# Side-chain changes in a nanobody against a Rhodococcus SRPBCC protein

A glutamate sat beside a patch of valines on the strands of the target, an SRPBCC domain-containing protein from an unclassified Rhodococcus. The binder was a 114-residue nanobody facing this mixed acidic and hydrophobic surface. All structures and binding effects here were computed, so they are plausible estimates rather than measurements.

Target sequence: MTEKSFRYQIAVADLFSLLISEDAAGQWMGAVVELEPEAGGVVVVAAPGWPVVSGHVESIRQPDSVTFVWRAPDWPGPLRTVITLEPEADGARLRLTETGYGTDDDLLRRRDYLWSHWLVRLAATGAQYRPGGGAGRKYRK

Starting nanobody: DVQLQESGGGLVQAGGSLRLSCAASGSIRSFIMLGWWRQAPGKEREFVARIFKRTSTRLADSVKGRFTISIDSAENTLALQMNRLKPEDTAVYYCFAVDDYLYWGQGTQVTVSS

Co-folded model of the target and the binder:
Amino acid sequence: MTEKSFRYQIAVADLFSLLISEDAAGQWMGAVVELEPEAGGVVVVAAPGWPVVSGHVESIRQPDSVTFVWRAPDWPGPLRTVITLEPEADGARLRLTETGYGTDDDLLRRRDYLWSHWLVRLAATGAQYRPGGGAGRKYRK
Amino acid sequence: DVQLQESGGGLVQAGGSLRLSCAASGSIRSFIMLGWWRQAPGKEREFVARIFKRTSTRLADSVKGRFTISIDSAENTLALQMNRLKPEDTAVYYCFAVDDYLYWGQGTQVTVSS
């Protein structure tokens, strides 16, 4: 299985928005993404140089958990990817597990590398997404 | 085996309009997703618009209300109508199509002068 633990200086809710936003996911995955962020919602990830990954959101709990079940043509079976977020002092910790490789060690190594690459890019995408964007006066005193 | 060819790019003044077309070598109806990316010099590719399962459309926030994506089944083409163009829309525009794989064309240059 693949396991990742990354710390981000991004609040849990904002980090979760990056995970479930088609626009943000397109940036940190470097892909065309279709994502309906609800249980049973469609997910498609079409990244250059890779077979298309497609499936669905198995479960989602705003703001801290999402699970995908998805497949590509060259995989021996579907993979299950669990992402959870926990608050930490100045941000959040992301934990990822991906299972379903069976004995396909080449797929495991490829997915392990890809997730490391994507999770690094997630940090860069989050730095471009400023908390409260048009950080206006949501609250007036 | 899938080939995509963009056309309709060019130079236009701010506030003007352009219509991009994308011709596909296979049936355009066979793709689960069709759309447009763009890339400005020194920037990463940016999503512009897509049609999913031929009926569900989505546009990037930066072009929403100005751009329209459509399929012309009779001509077997994907189109992007771009209205009220801004200098920030200057980029190479790439058509893409998705089945089990992602395909994209060579791109067409759009330049918007102030």

Numbering is sequential along each chain, not by an antibody scheme. Residues belong to the binder unless labelled as the target's. Each variant was built on and compared with the template, meaning the best design up to that point.

## R29S

Arg29 in CDR1 had no stable contact with the target. Swapped into the template, R29S left predicted binding about the same. Serine made no lasting contact either, suggesting that this position contributed little.

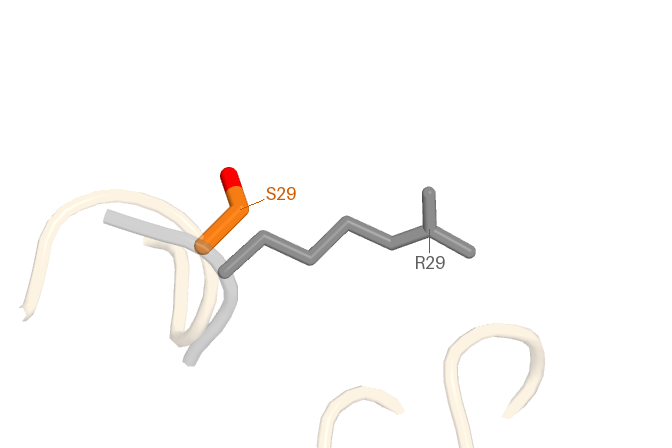
R29S, with no target residue close enough to draw; close-ups show old side chains in gray, new ones in orange and target residues in blue. Throughout, dashed lines are the polar contacts of just the one model drawn; a bond that most other predictions lack is treated as absent in the text.

## R50D

Arg50 in CDR2 formed salt bridges with target Glu22 and Glu34. The R50D variant was predicted to bind far more weakly than the template. No reliable pose emerged, probably because a short acid could not bridge the two glutamates and would repel them.

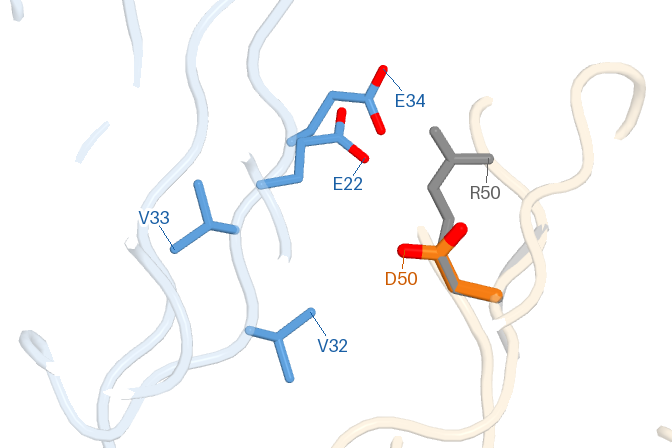
R50D laid onto the earlier pose, with target Glu22, Val32, Val33 and Glu34.

## D100E

Asp100 in CDR3 rested against target Pro73 and shared a backbone-to-backbone hydrogen bond with target Val52. The variant's modelled binding paralleled the template's. Glutamate kept the proline contact without the hydrogen bond, so that bond seemed dispensable. Asp100 stayed.

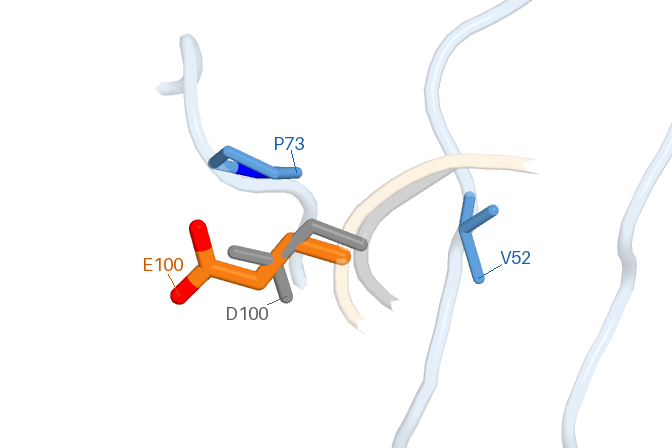
D100E with target Val52 and Pro73.

## F52D

Phe52 in CDR2 lay against target Glu34, Val42 and Val44. With F52D in place, predicted binding was stronger, and this variant became the template.

Aspartate touched only target Glu34 and sat close to the like charges of that residue and target Glu36, normally a penalty. However, Arg54 gained salt bridges to both, and Arg50 now packed against target Glu34. Removing the ring may have given the arginines better access, outweighing the repulsion.

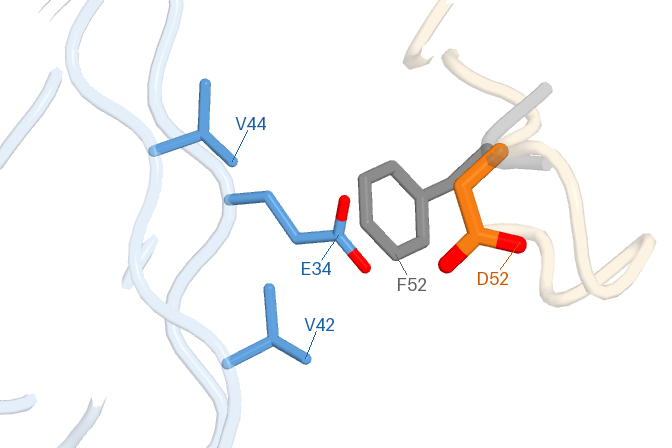
F52D with target Glu34, Val42 and Val44.

## M33S

Met33 in CDR1 spanned target Val32, Glu34 and Val44. With serine there, expected affinity fell sharply. The complex could not be modelled with confidence, presumably because a small polar side chain left the valines uncovered.

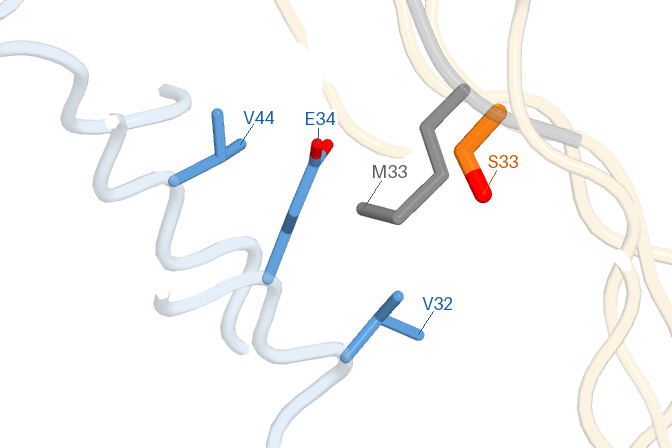
M33S with target Val32, Glu34 and Val44.

## R50Q

Arg50 still paired with target Glu22 and Glu34 and packed against the latter. The computed verdict on R50Q was much worse binding. No dependable pose was found. Glutamine is neutral, so the likely problem was losing arginine's charge and reach, even without added repulsion.

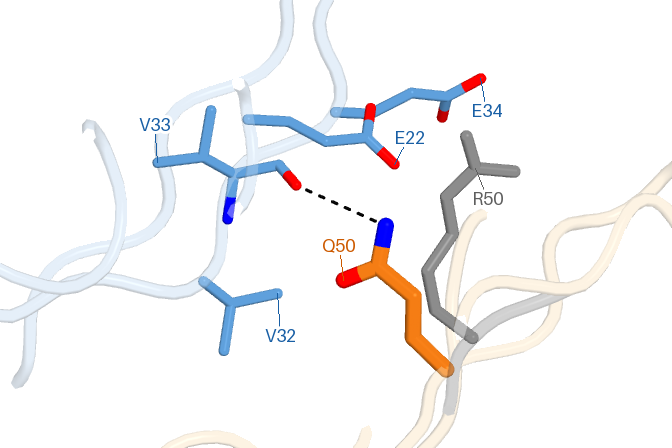
R50Q with target Glu22, Val32, Val33 and Glu34.

## F96M

Phe96 in CDR3 leaned on target Val32. Introduced into the template, F96M boosted predicted binding and was carried forward. Methionine touched the same valine. Its flexible chain may have fitted better than a rigid ring, though the contacts alone did not explain the gain.

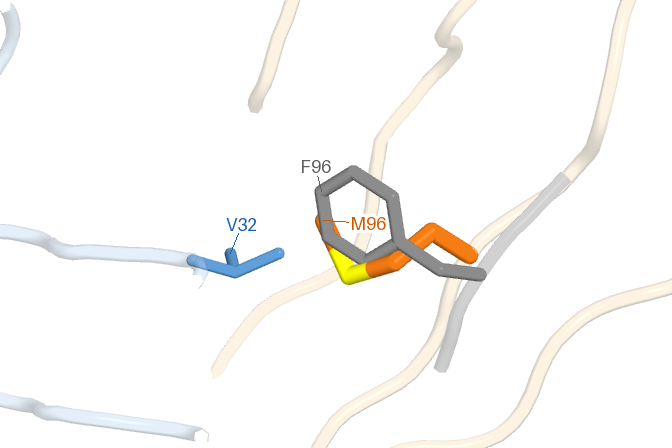
F96M with target Val32.

## V98I

Val98 in CDR3 sat against target Ala46 and Val52. The V98I variant was expected to bind much more weakly. Isoleucine also reached target Val44, but the pose shifted: Met33 left target Val32, and Arg54 lost both salt bridges. One extra carbon was apparently too much for a snug space.

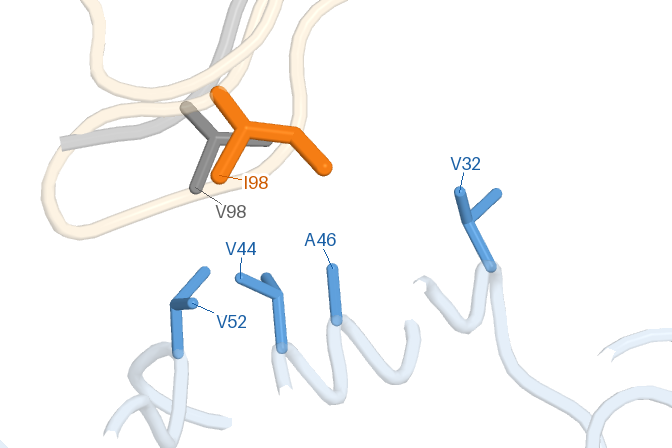
V98I with target Val32, Val44, Ala46 and Val52.

## K53N

Lys53 in CDR2 had no persistent target contact. The variant's modelled binding fell far short of the template's. Asparagine made no stable contact either, yet Arg54 lost both salt bridges and Met96 left target Val32. The cause was unclear; lysine may have supported the loop's shape or added attraction to the acidic surface.

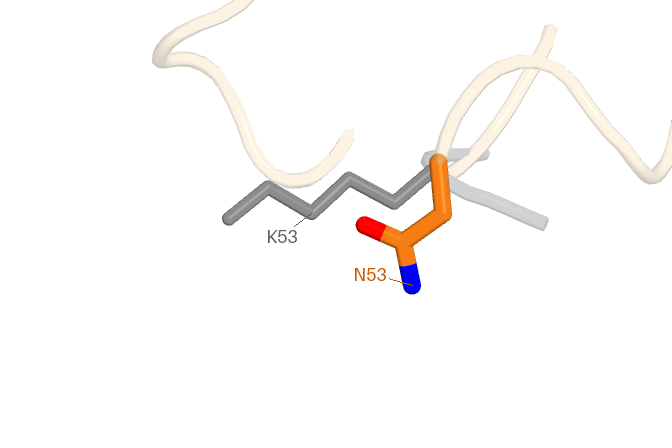
K53N, with no target residue near enough to draw.

## D99K

Asp99 in CDR3 only grazed target Val52. With D99K in place, predicted binding was stronger, and the change joined the template. Lysine touched that valine just as lightly, while Tyr101 gained contact with target Gly49 and Asp100 left target Pro73. A small loop adjustment or a more favorable overall charge could have been responsible.

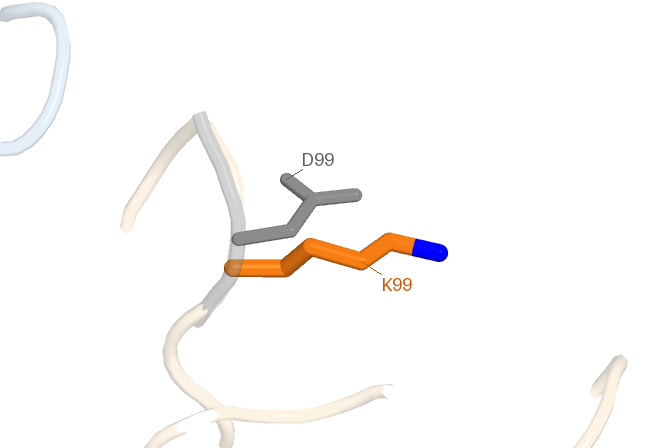
D99K, with no target residue within drawing range.

## L102W

Leu102 in CDR3 nestled among target Val32, Ala46 and Pro48. With tryptophan there, expected affinity dropped steeply. The binder had no convincing placement, suggesting that the large indole could not fit leucine's space.

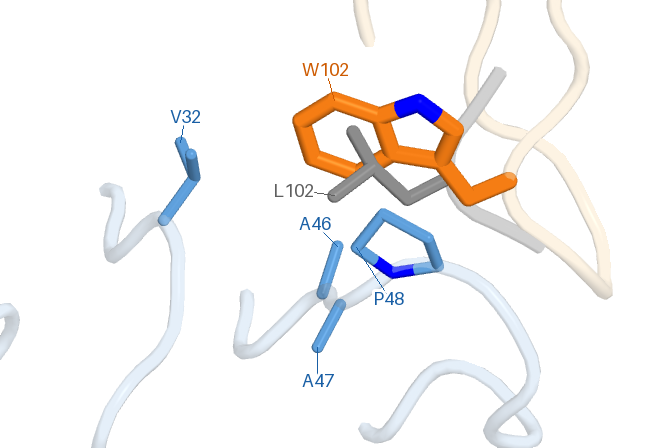
L102W with target Val32, Ala46, Ala47 and Pro48.

## S56N

Ser56 in CDR2 brushed target Glu36. Computed binding held steady with S56N. Asparagine formed a hydrogen bond to that glutamate, but such a bond may merely replace one to water. The template kept serine.

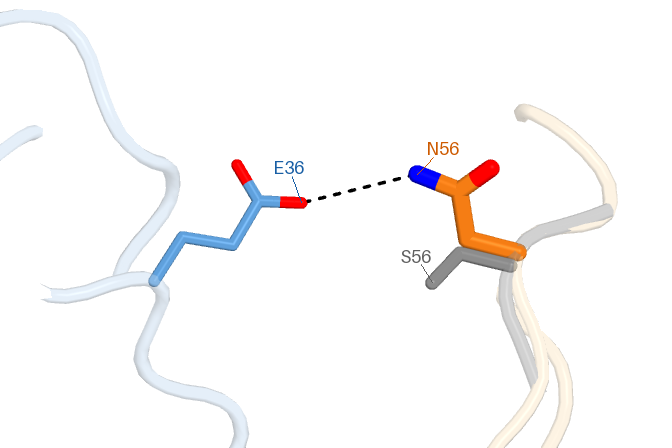
S56N with target Glu36.

## R58H

Arg58 in CDR2 lay along target Glu22 and formed a salt bridge with it. Swapped in, R58H severely impaired predicted binding. Histidine held no stable contact, and Arg54 lost its bridge to target Glu34. Shorter and mostly uncharged, histidine was probably a poor partner for the acid.

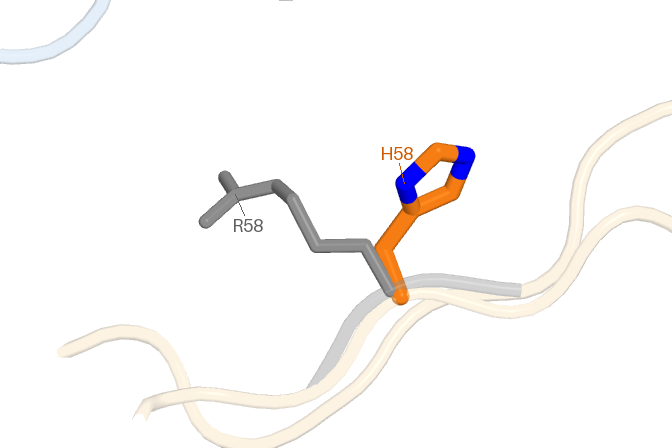
R58H, with the old binder laid onto the new pose and no target residue close enough to draw.

## D52W

Asp52 touched target Glu34, close to its charge and that of target Glu36. The D52W variant was predicted to bind far more weakly.

Tryptophan touched target Glu34, Val42 and Val44, as phenylalanine had, and framework residues gained contacts with target Tyr139 and Arg140. But Arg50 lost its packing and Arg54 its salt bridge with target Glu34, and Met33 left target Val44. Both aromatics tried here may have crowded the arginines.

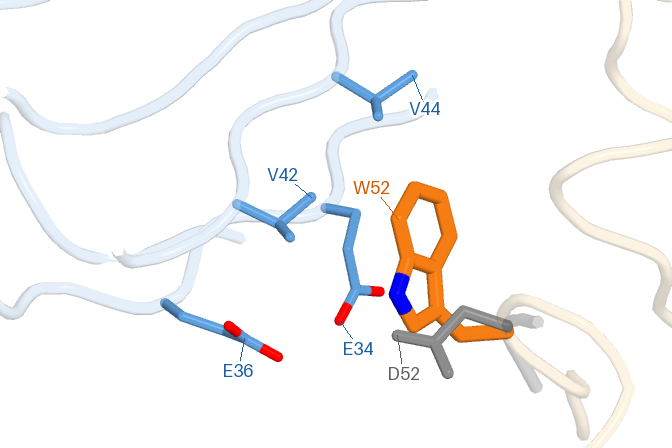
D52W with target Glu34, Glu36, Val42 and Val44.

## L102M

Leu102 still contacted target Val32, Ala46 and Pro48. Modelled binding with methionine greatly underperformed the template. The same three contacts survived, but Met33 lost both target valines and Arg54 its bridge to target Glu34. With tryptophan also disfavored, leucine's compact, branched shape seemed to matter beyond hydrophobicity.

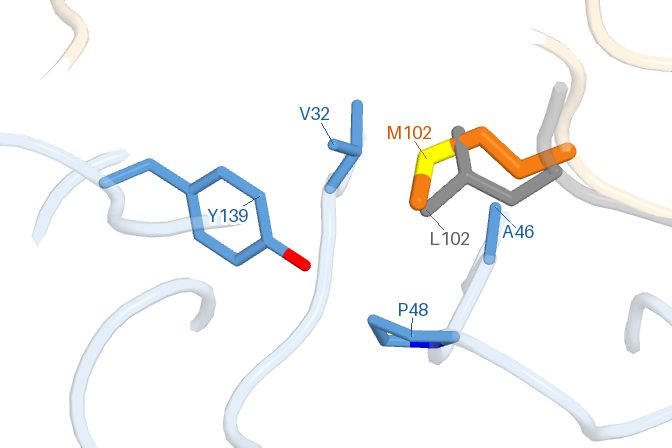
L102M with target Val32, Ala46, Pro48 and Tyr139.

## R50S

Arg50 again bridged target Glu22 and Glu34. With R50S in place, predicted binding was far weaker. Serine merely skimmed target Arg137, and Trp37 gained contacts with target Arg137, Lys138 and Tyr139. Met33 lost both target valines, and Arg54 its bridge to target Glu34. Acidic, amide and small replacements had all fared badly, pointing to a need for a long cation.

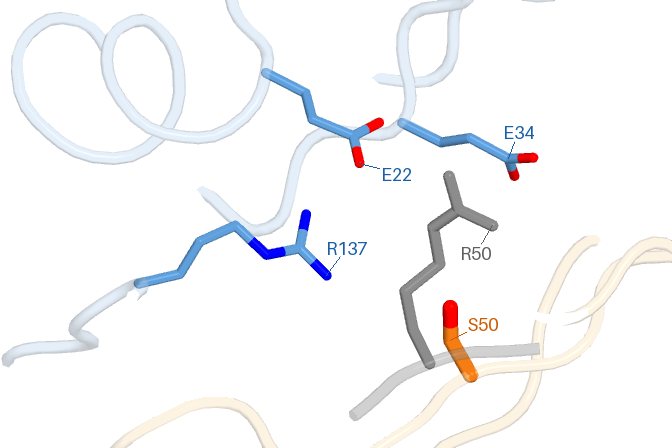
R50S with target Glu22, Glu34 and Arg137.

## R58F

Arg58 remained paired with target Glu22. With phenylalanine there, expected affinity decreased greatly. The ring made only glancing contact with target Glu34, while Asp52 left that residue and Arg54 left target Val42. New framework contacts with target Arg137, Tyr139 and Arg140 did not compensate. As with histidine, the missing salt bridge was the likely cause.

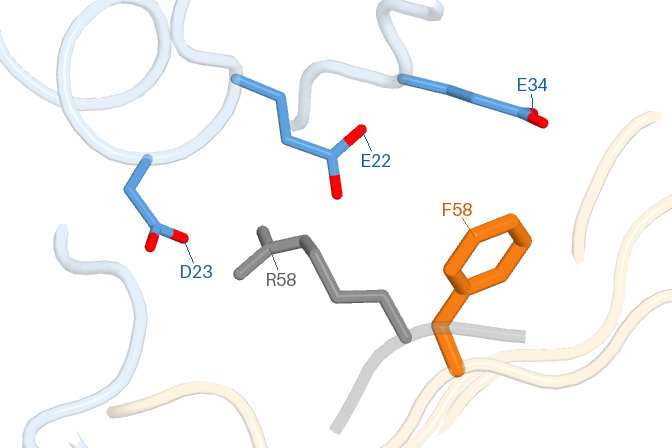
R58F with target Glu22, Asp23 and Glu34.

## What the target wants from a binder

The best design combined F52D, F96M and D99K. It was predicted to bind far better than the start, with a confidently modelled interface.

Final nanobody: DVQLQESGGGLVQAGGSLRLSCAASGSIRSFIMLGWWRQAPGKEREFVARIDKRTSTRLADSVKGRFTISIDSAENTLALQMNRLKPEDTAVYYCMAVKDYLYWGQGTQVTVSS

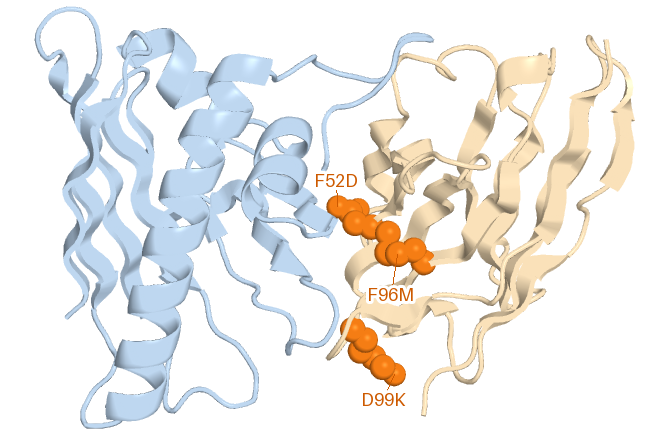
The final complex, with the target in pale blue, the binder in pale orange and side chains differing from the start as orange spheres.

On the acidic side, the predictions favored long, positive side chains: Arg50 between target Glu22 and Glu34, and Arg58 on target Glu22. Arg54 was never changed, but its bridges to target Glu34 and Glu36 appeared with one gain and were disrupted in several losses. Aspartate did better than either aromatic at position 52, and lysine was preferred at 53 and 99 despite little direct contact.

On the hydrophobic side, they favored closely fitted aliphatic residues: Met33 over target Val32 and Val44, Met96 on target Val32, Val98 against target Ala46 and Val52, and Leu102 among target Val32, Ala46 and Pro48. Positions 29, 56 and 100 tolerated the one change tried at each.

The predictions argued against removing the charge at 50, 53 or 58, shrinking Met33 to serine, adding bulk at 52 or 98, and reshaping Leu102. They also gave no reason to trade the central contacts for new ones on the target's C-terminal tail.